Substitutions in an antibody Fv against a YcfA-like protein

The target is a YcfA-like protein from Bacillota: MLLGKWDKLIRDILSENKNLRFDDLSKALIKMGYKEYQPKSGGSHYTYRKEKCMPITLPKQQPMNKAYIELVSNAVKQYLETEG

The starting Fv, numbered sequentially along each chain: VH: DVQLQESGPSLVKPSQTLSLTCSVTGDSELGDMISWIRKFPGNRLEYMGYVLEDGDAGYNPSLKSRISITRDTSKNQYYLDLNSVTTEDTATYYCANQMGEYWGQGTLVTVSA VL: DIVLTQSPATLSVTPGNSVSLSCRASQSVSNNLHWYQQKSHESPRLLIKYASNLESGIPSRFRGRGRGTRFRLSINSVETEDFGMYFCQQTYWESVTFGGGTKLEIK

A model of the two together, with the target as the first chain:
């Protein structure tokens, strides 16, 4: 259940699947311990923060720009090395 | 395509505030985080800090007491203010996007009496 | 702060030969280590992201490798346009830092 869905999400993100959606990336960041902050008035990006780590920003867009997928993919790699 | 450009004074006197602007044109999706970096004489690079779309900023601890990085959401402009400058702040100042794919041309700021 | 130590400080090479540049981190930065080239009077140019990912438009003679604390940038068959400064940068920690640079110059 949780392990199967998490394992698949991790594989998709690590392979940088072009079909990944905002919700996929957001769920992964939250599960890895990032806190989500909604965009302020006039903004379009959600901000994800975790102690001592660079913040990650994601727009709610489709299709998701490759650069954001790459950012989250590397956050997943970091997580798996240290916590996972 | 995206273009970043720094502007501001090229000469600042000691104890004054150095103020620079980064203007971003082209694809607005890349304005979500802008960083400021400077290069000293002798080719040493120093990351100064960033500002996010929501206005939150993070700073190099060595500069934290005298730096401010801000933005104007309506103009795609980002600002660097460095207070109480000394000759050691003489450097070429760059702005860059989050991924480092796009950098401004850089602007040389000399701090001299 | 994470110190990135680049060696050598200067590397002299005849065009056509290959070189390898080193970047060592004072503590692990995982694969969040990036390489930039900067030629005289130009802005830094991103070459490699995340230790080994070649940036679009960068010639395949550039290769990055490494993980954790030890990283290398290789340039196979150096060309005359490759001379200049090379910097590593870590973005694993919020306190982003650059290495001191390696100057690649003609022998």

Every structure and outcome here is predicted by computation, and none has been measured.

Mutant 1. VH D32->H in CDR-H1 is paired with VL N53->H in CDR-L2. VH D32 packs against target H45 and Y68 and hydrogen-bonds to T57 and Y68, while VL N53 only grazes target E70. The prediction is essentially unchanged, so the starting design remains the incumbent. VH H32 keeps the T57 bond and adds packing there, but gives up the Y68 bond, and VH M33 loses its contact with target M54. VL H53 stays peripheral. The gains and losses may simply cancel.

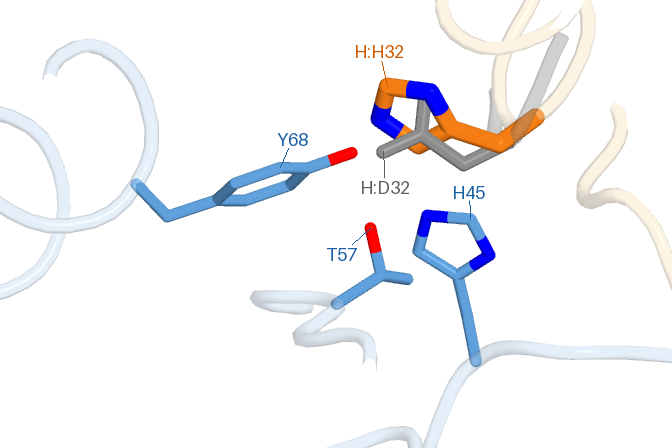
VH D32->H beside target H45, T57 and Y68, with the old side chain in gray, the new one in orange and target residues in blue. Throughout, dashed lines are the polar contacts of just the one model drawn; the text goes by what most predictions agree on, which may be fewer bonds.

Mutant 2. VL V96->L changes a CDR-L3 residue that rests against M54, a hydrophobic side chain in a target loop. The modelled interaction gets stronger, and this mutant becomes the incumbent. Leucine packs on the same methionine, so no new partner explains the gain. One possibility is that valine, which branches right next to the backbone, fits this spot awkwardly.

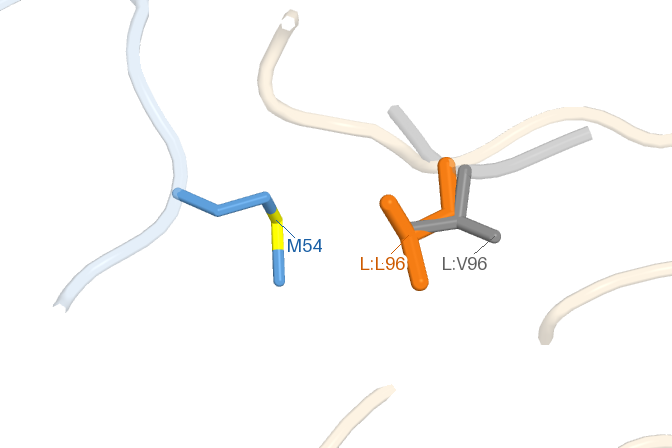
VL V96->L next to target M54.

Mutant 3. VL S30->T in CDR-L1 comes with VL Y92->F in CDR-L3. Both original residues lie against Q78 on a target helix, and the serine also hydrogen-bonds to target E81. The pair ranks lower and is dropped. Both replacements still touch Q78, and new backbone hydrogen bonds link VL F92 to target M54 and VH E29 to target Y68, but VL T30 makes no bond to E81. That uncompensated loss at position 30 could matter, as could the missing tyrosine hydroxyl; the two substitutions cannot be separated.

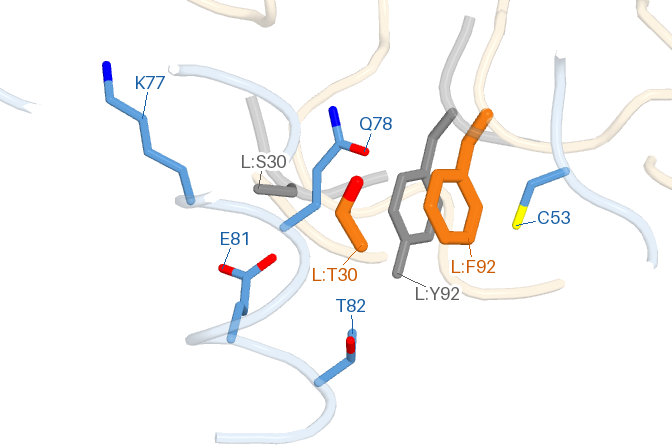
VL Y92->F and S30->T with target C53, K77, Q78, E81 and T82.

Mutant 4. VL N31->Q lengthens a CDR-L1 amide that makes only glancing contact with target N74 and K77. This is predicted to destabilize the complex, and the incumbent keeps its asparagine. Glutamine brushes the same helix residues just as lightly, so the contacts do not account for the decline.

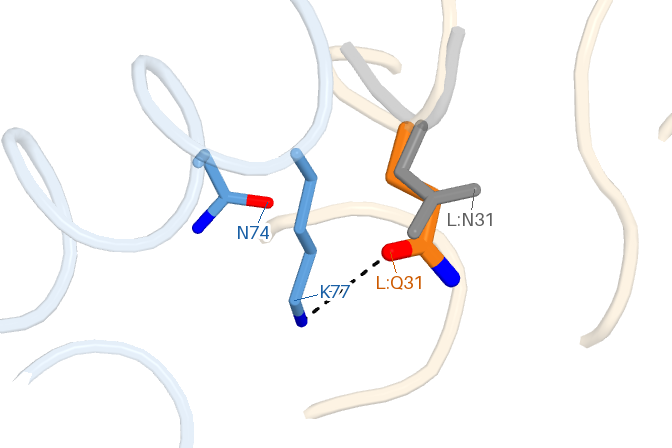
VL N31->Q near target N74 and K77.

Mutant 5. VL E94->A shortens a CDR-L3 residue whose backbone hydrogen-bonds to that of target K52 and which also packs on target M54. The modelled interface deteriorates, so the glutamate stays. Alanine preserves the backbone bond and touches target K52 and C53, but no longer reaches M54, and VL S30 loses its packing on target Q78. The length of the glutamate side chain probably helps cover the methionine.

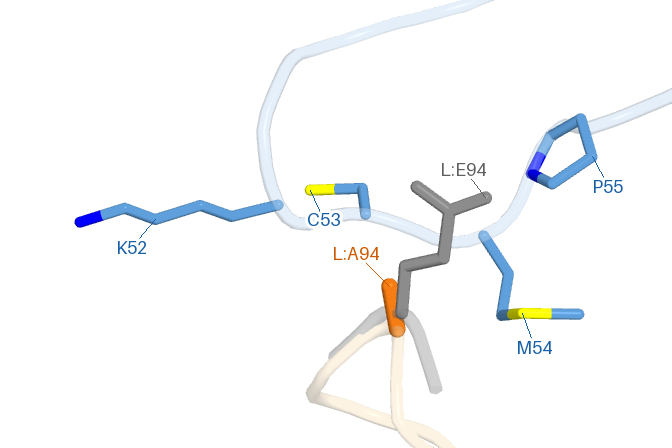
VL E94->A against target K52, C53, M54 and P55.

Mutant 6. VL E94->P puts a ring at the same position, where glutamate supplies the K52 backbone bond and the M54 contact. It comes out behind in the prediction and is discarded. Proline touches target K52 and C53 but misses M54, and the backbone bond disappears, as might be expected of a residue with no amide hydrogen. VL W93 also slips off target K52, and VL S30 off Q78. New contacts elsewhere, including VH D32 with target T57 and VL Y92 with Q78, apparently do not compensate.

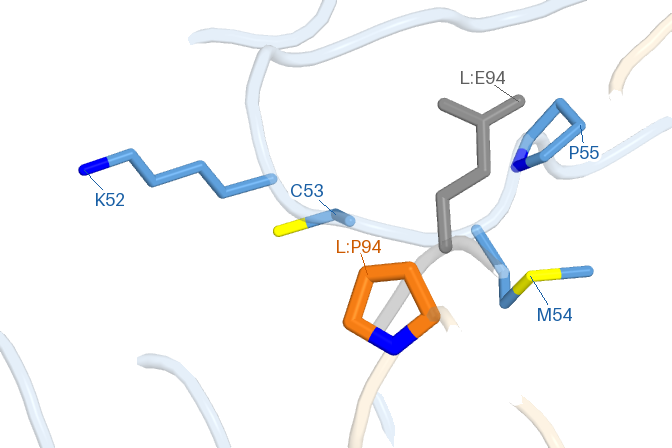
VL E94->P against target K52, C53, M54 and P55.

Mutant 7. VL Y50->N in CDR-L2 and VL W93->V in CDR-L3 replace aromatic residues. The tyrosine lies across target E70 and N74, and the tryptophan against target K52. The modelled interaction gets weaker, and neither change is kept. VL N50 hydrogen-bonds to N74 in place of the ring's packing, VL V93 scarcely reaches K52, and VL S30 stops packing on target Q78. Lost aromatic surface is the likely cost, though either site could be responsible.

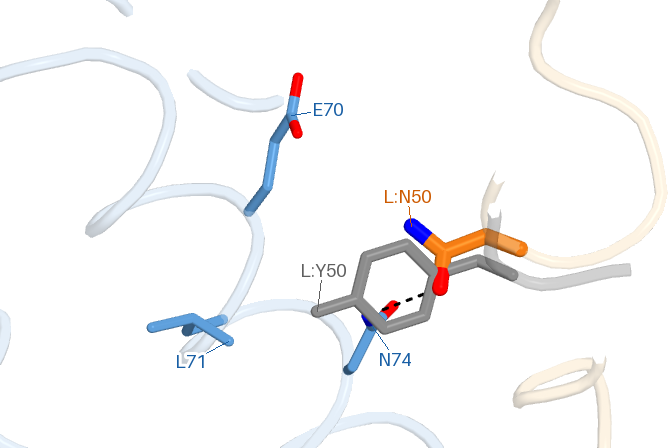
VL Y50->N facing target E70, L71 and N74.

Mutant 8. VH Q98->M in CDR-H3 is combined with VL N32->Q in CDR-L1. In the incumbent, VH Q98 only skims target P55, T57 and L71, and VL N32 skims target N74. This mutant ranks lower and is set aside. Yet the new contacts look reasonable: methionine packs on the hydrophobic L71, and VL Q32 hydrogen-bonds to target Q78. VH D32 does lose its bond to target Y68, but the contacts give no clear explanation for the result.

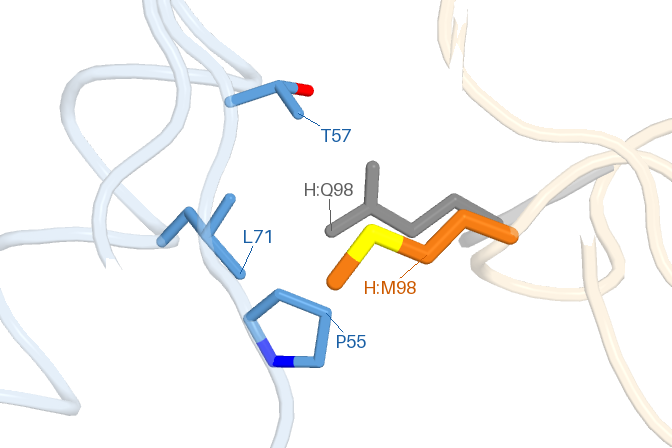
VH Q98->M among target P55, T57 and L71.

Mutant 9. VL S30->F exchanges the small serine that touches target Q78 and hydrogen-bonds to E81 for a large nonpolar ring. The modelled interface neither improves nor deteriorates appreciably, and serine is retained. Phenylalanine cannot make the E81 bond but spreads over target Q78, E81 and T82. Meanwhile VL N31 gains a hydrogen bond to Q78, and VH E29 a backbone bond to target Y68. These additions plausibly offset the lost polar contact.

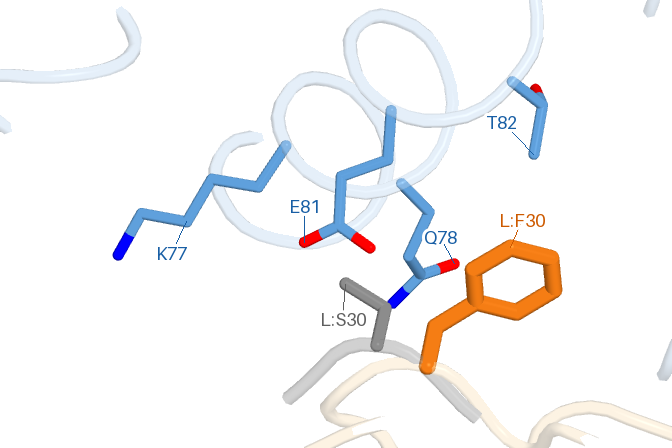
VL S30->F beside target K77, Q78, E81 and T82.

Mutant 10. VH M33->Y in CDR-H1 is made together with VL N31->Q. The methionine packs on target M54 and P55, while the asparagine sits loosely by target N74 and K77. The combination is predicted to stabilize the complex, and both substitutions pass into the new incumbent. Tyrosine keeps the packing and adds a hydrogen bond to the backbone of P55, and VL Q31 now bonds to K77. VH D32 loses its bond to target Y68, and VH E53 its packing on target H45. Since the glutamine alone was unfavorable in mutant 4, the tyrosine is the likelier source of the gain.

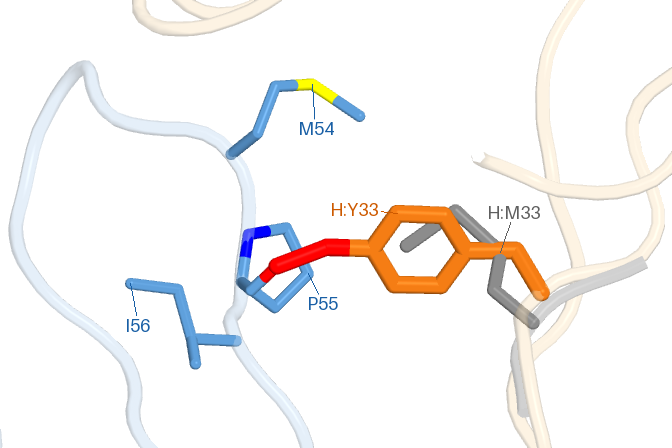
VH M33->Y beside target M54, P55 and I56.

Mutant 11. VH G31->N in CDR-H1 accompanies VH Y50->W in CDR-H2. The glycine is in marginal contact with target H45, T57 and Y68, while the tyrosine packs on target M54 and P55 and hydrogen-bonds to R49. The ranking hardly moves, leaving the incumbent in place. VH N31 finds no stable partner, and tryptophan keeps the packing without the R49 bond, while VL E94 gains contact with target K52. Aromatic cover of M54 and P55 may matter more than that bond.

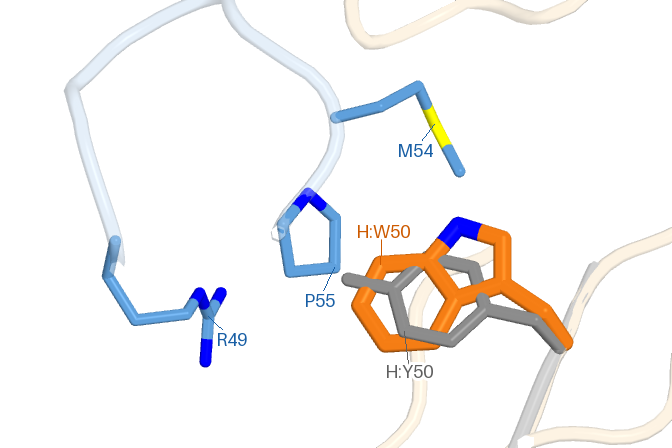
VH Y50->W with target R49, M54 and P55.

Mutant 12. VH G31->R places a long, positively charged side chain where glycine lightly touches target H45, T57 and Y68. The modelled interaction stays about as strong, and the substitution is not adopted. Like asparagine before it, arginine makes no lasting contact with the target, which suggests that side chains here point toward solvent.

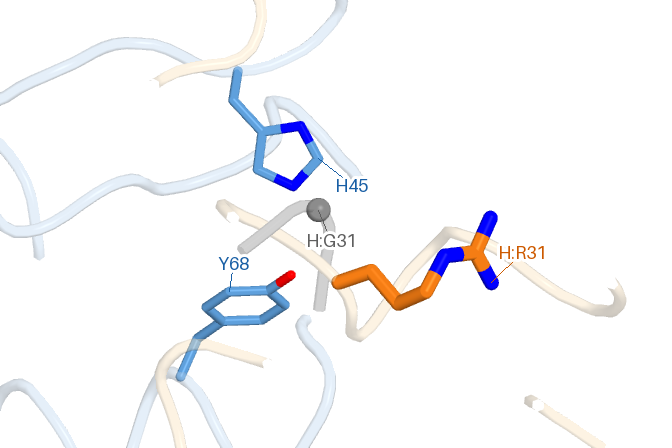
VH G31->R near target H45 and Y68.

Mutant 13. VL Q31->N restores the original residue in place of the glutamine that hydrogen-bonds to target K77. It comes out level in the prediction, so the incumbent keeps glutamine. Asparagine again only brushes target N74 and K77, implying that the bond is worth little. This reversion also isolates VH M33->Y as the useful part of mutant 10, probably because tyrosine both covers the target loop and bonds to its backbone.

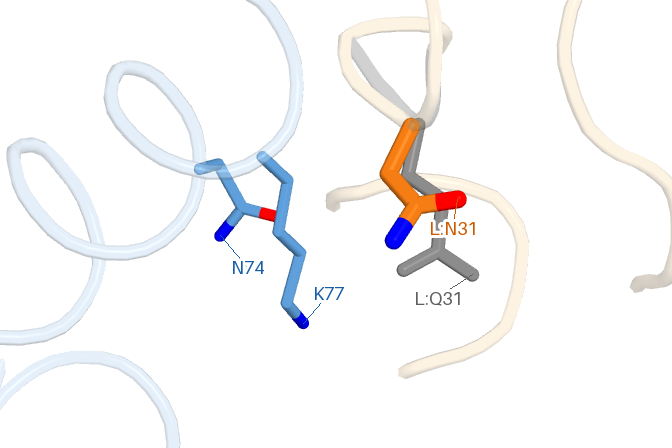
VL Q31->N near target N74 and K77.

Mutant 14. VL L96->A trims the leucine that packs on target M54 down to a methyl group. The modelled interface improves, making this mutant the incumbent. Alanine still touches M54, so the contact evidently needs little bulk. With tyrosine now at VH 33, a small residue may give the methionine and its neighbors more room to settle, although the contacts alone do not establish this.

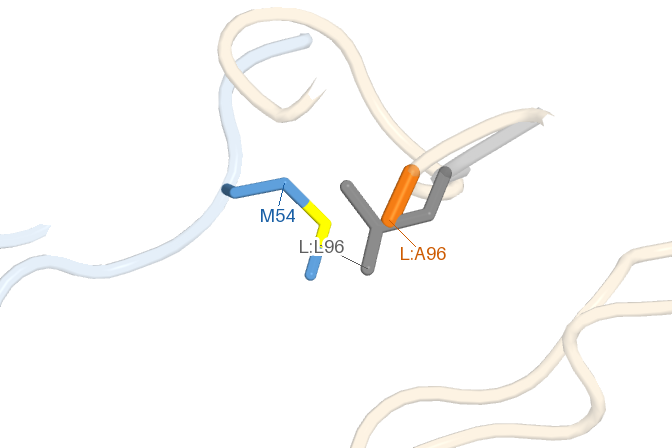
VL L96->A next to target M54.

Mutant 15. VL T91->Y and VL E94->Y add rings to CDR-L3. The threonine is barely in reach of target M54, and the glutamate packs on target C53 and M54 while making its backbone bond to K52. Predicted binding is much the same, and neither substitution is carried forward. Both tyrosines pack on M54, and VL Y94 preserves the backbone bond and also lies against K52 and C53. Some packing is gained elsewhere, but VH M99 leaves target A67. At least in this pairing, position 94 appears to need reach more than negative charge.

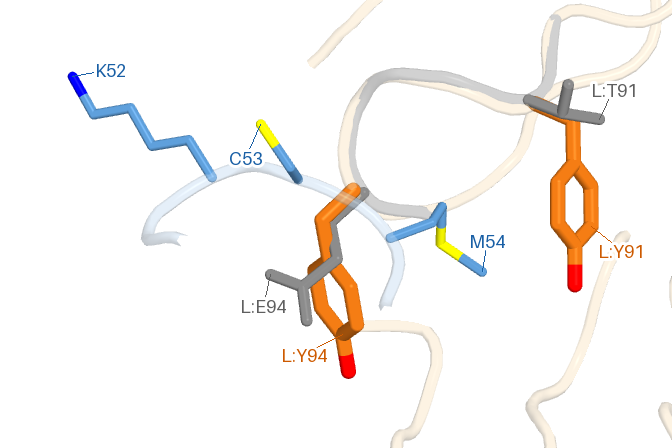
VL E94->Y and T91->Y around target K52, C53 and M54.

Mutant 16. VL A96->Y introduces a bulky aromatic where alanine touches target M54. The modelled interaction gets far weaker, and alanine stays. Tyrosine still packs on M54, but VH Y33 loses its bond to the target P55 backbone, VH Y50 its bond to target R49, and VH M99 its contact with target A67. The ring probably overfills the space and pushes the target away from VH.

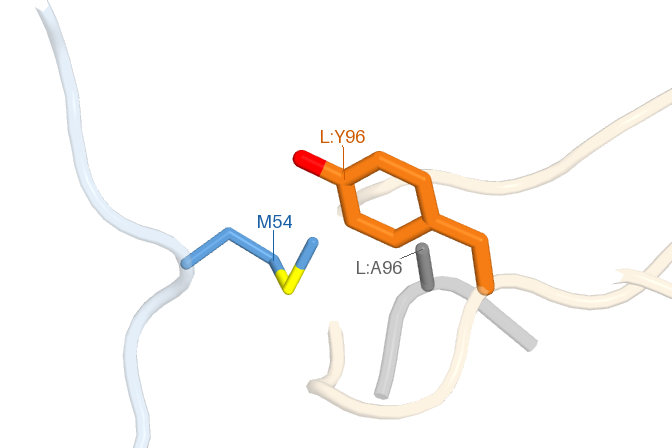
VL A96->Y next to target M54.

The best design overall is mutant 14, which carries VH M33->Y, VL N31->Q and VL V96->A. It ranks far higher than the starting design, and its interface is predicted with confidence.

Its sequence is: VH: DVQLQESGPSLVKPSQTLSLTCSVTGDSELGDYISWIRKFPGNRLEYMGYVLEDGDAGYNPSLKSRISITRDTSKNQYYLDLNSVTTEDTATYYCANQMGEYWGQGTLVTVSA VL: DIVLTQSPATLSVTPGNSVSLSCRASQSVSQNLHWYQQKSHESPRLLIKYASNLESGIPSRFRGRGRGTRFRLSINSVETEDFGMYFCQQTYWESATFGGGTKLEIK

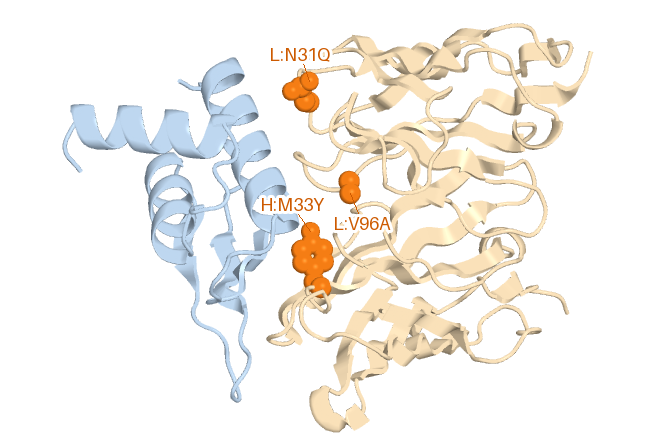
The final complex, with the target in pale blue, the Fv in pale orange and side chains that differ from the start as orange spheres.

For this target, the predictions favor a close but uncrowded fit around the loop from K52 to P55. They favor tyrosine at VH 33 to pack on P55 and bond to its backbone, an aromatic at VH 50 over M54 and P55, and a small residue, alanine among those tried, at VL 96. VL 94 does best with a side chain long enough to reach M54 and a backbone able to bond to K52.

Along the target helix, the final model places VL Y50 on E70 and N74, VL S30 and N32 in hydrogen bonds with Q78, and VL K49 and R67 in salt bridges with E70 and E81. On the VH side, D56 pairs with target R49, and E53 bonds to the backbone of target S44 and H45. These charged contacts were never varied, so their value is untested. VH 31 offers little to gain, and VL 31 accepts either amide once VH Y33 is present.

The predictions argue against a bulky ring at VL 96, alanine or proline at VL 94, and shrinking VL Y50 and W93 together. An extra hydrogen bond or packing contact is not enough by itself to improve predicted binding.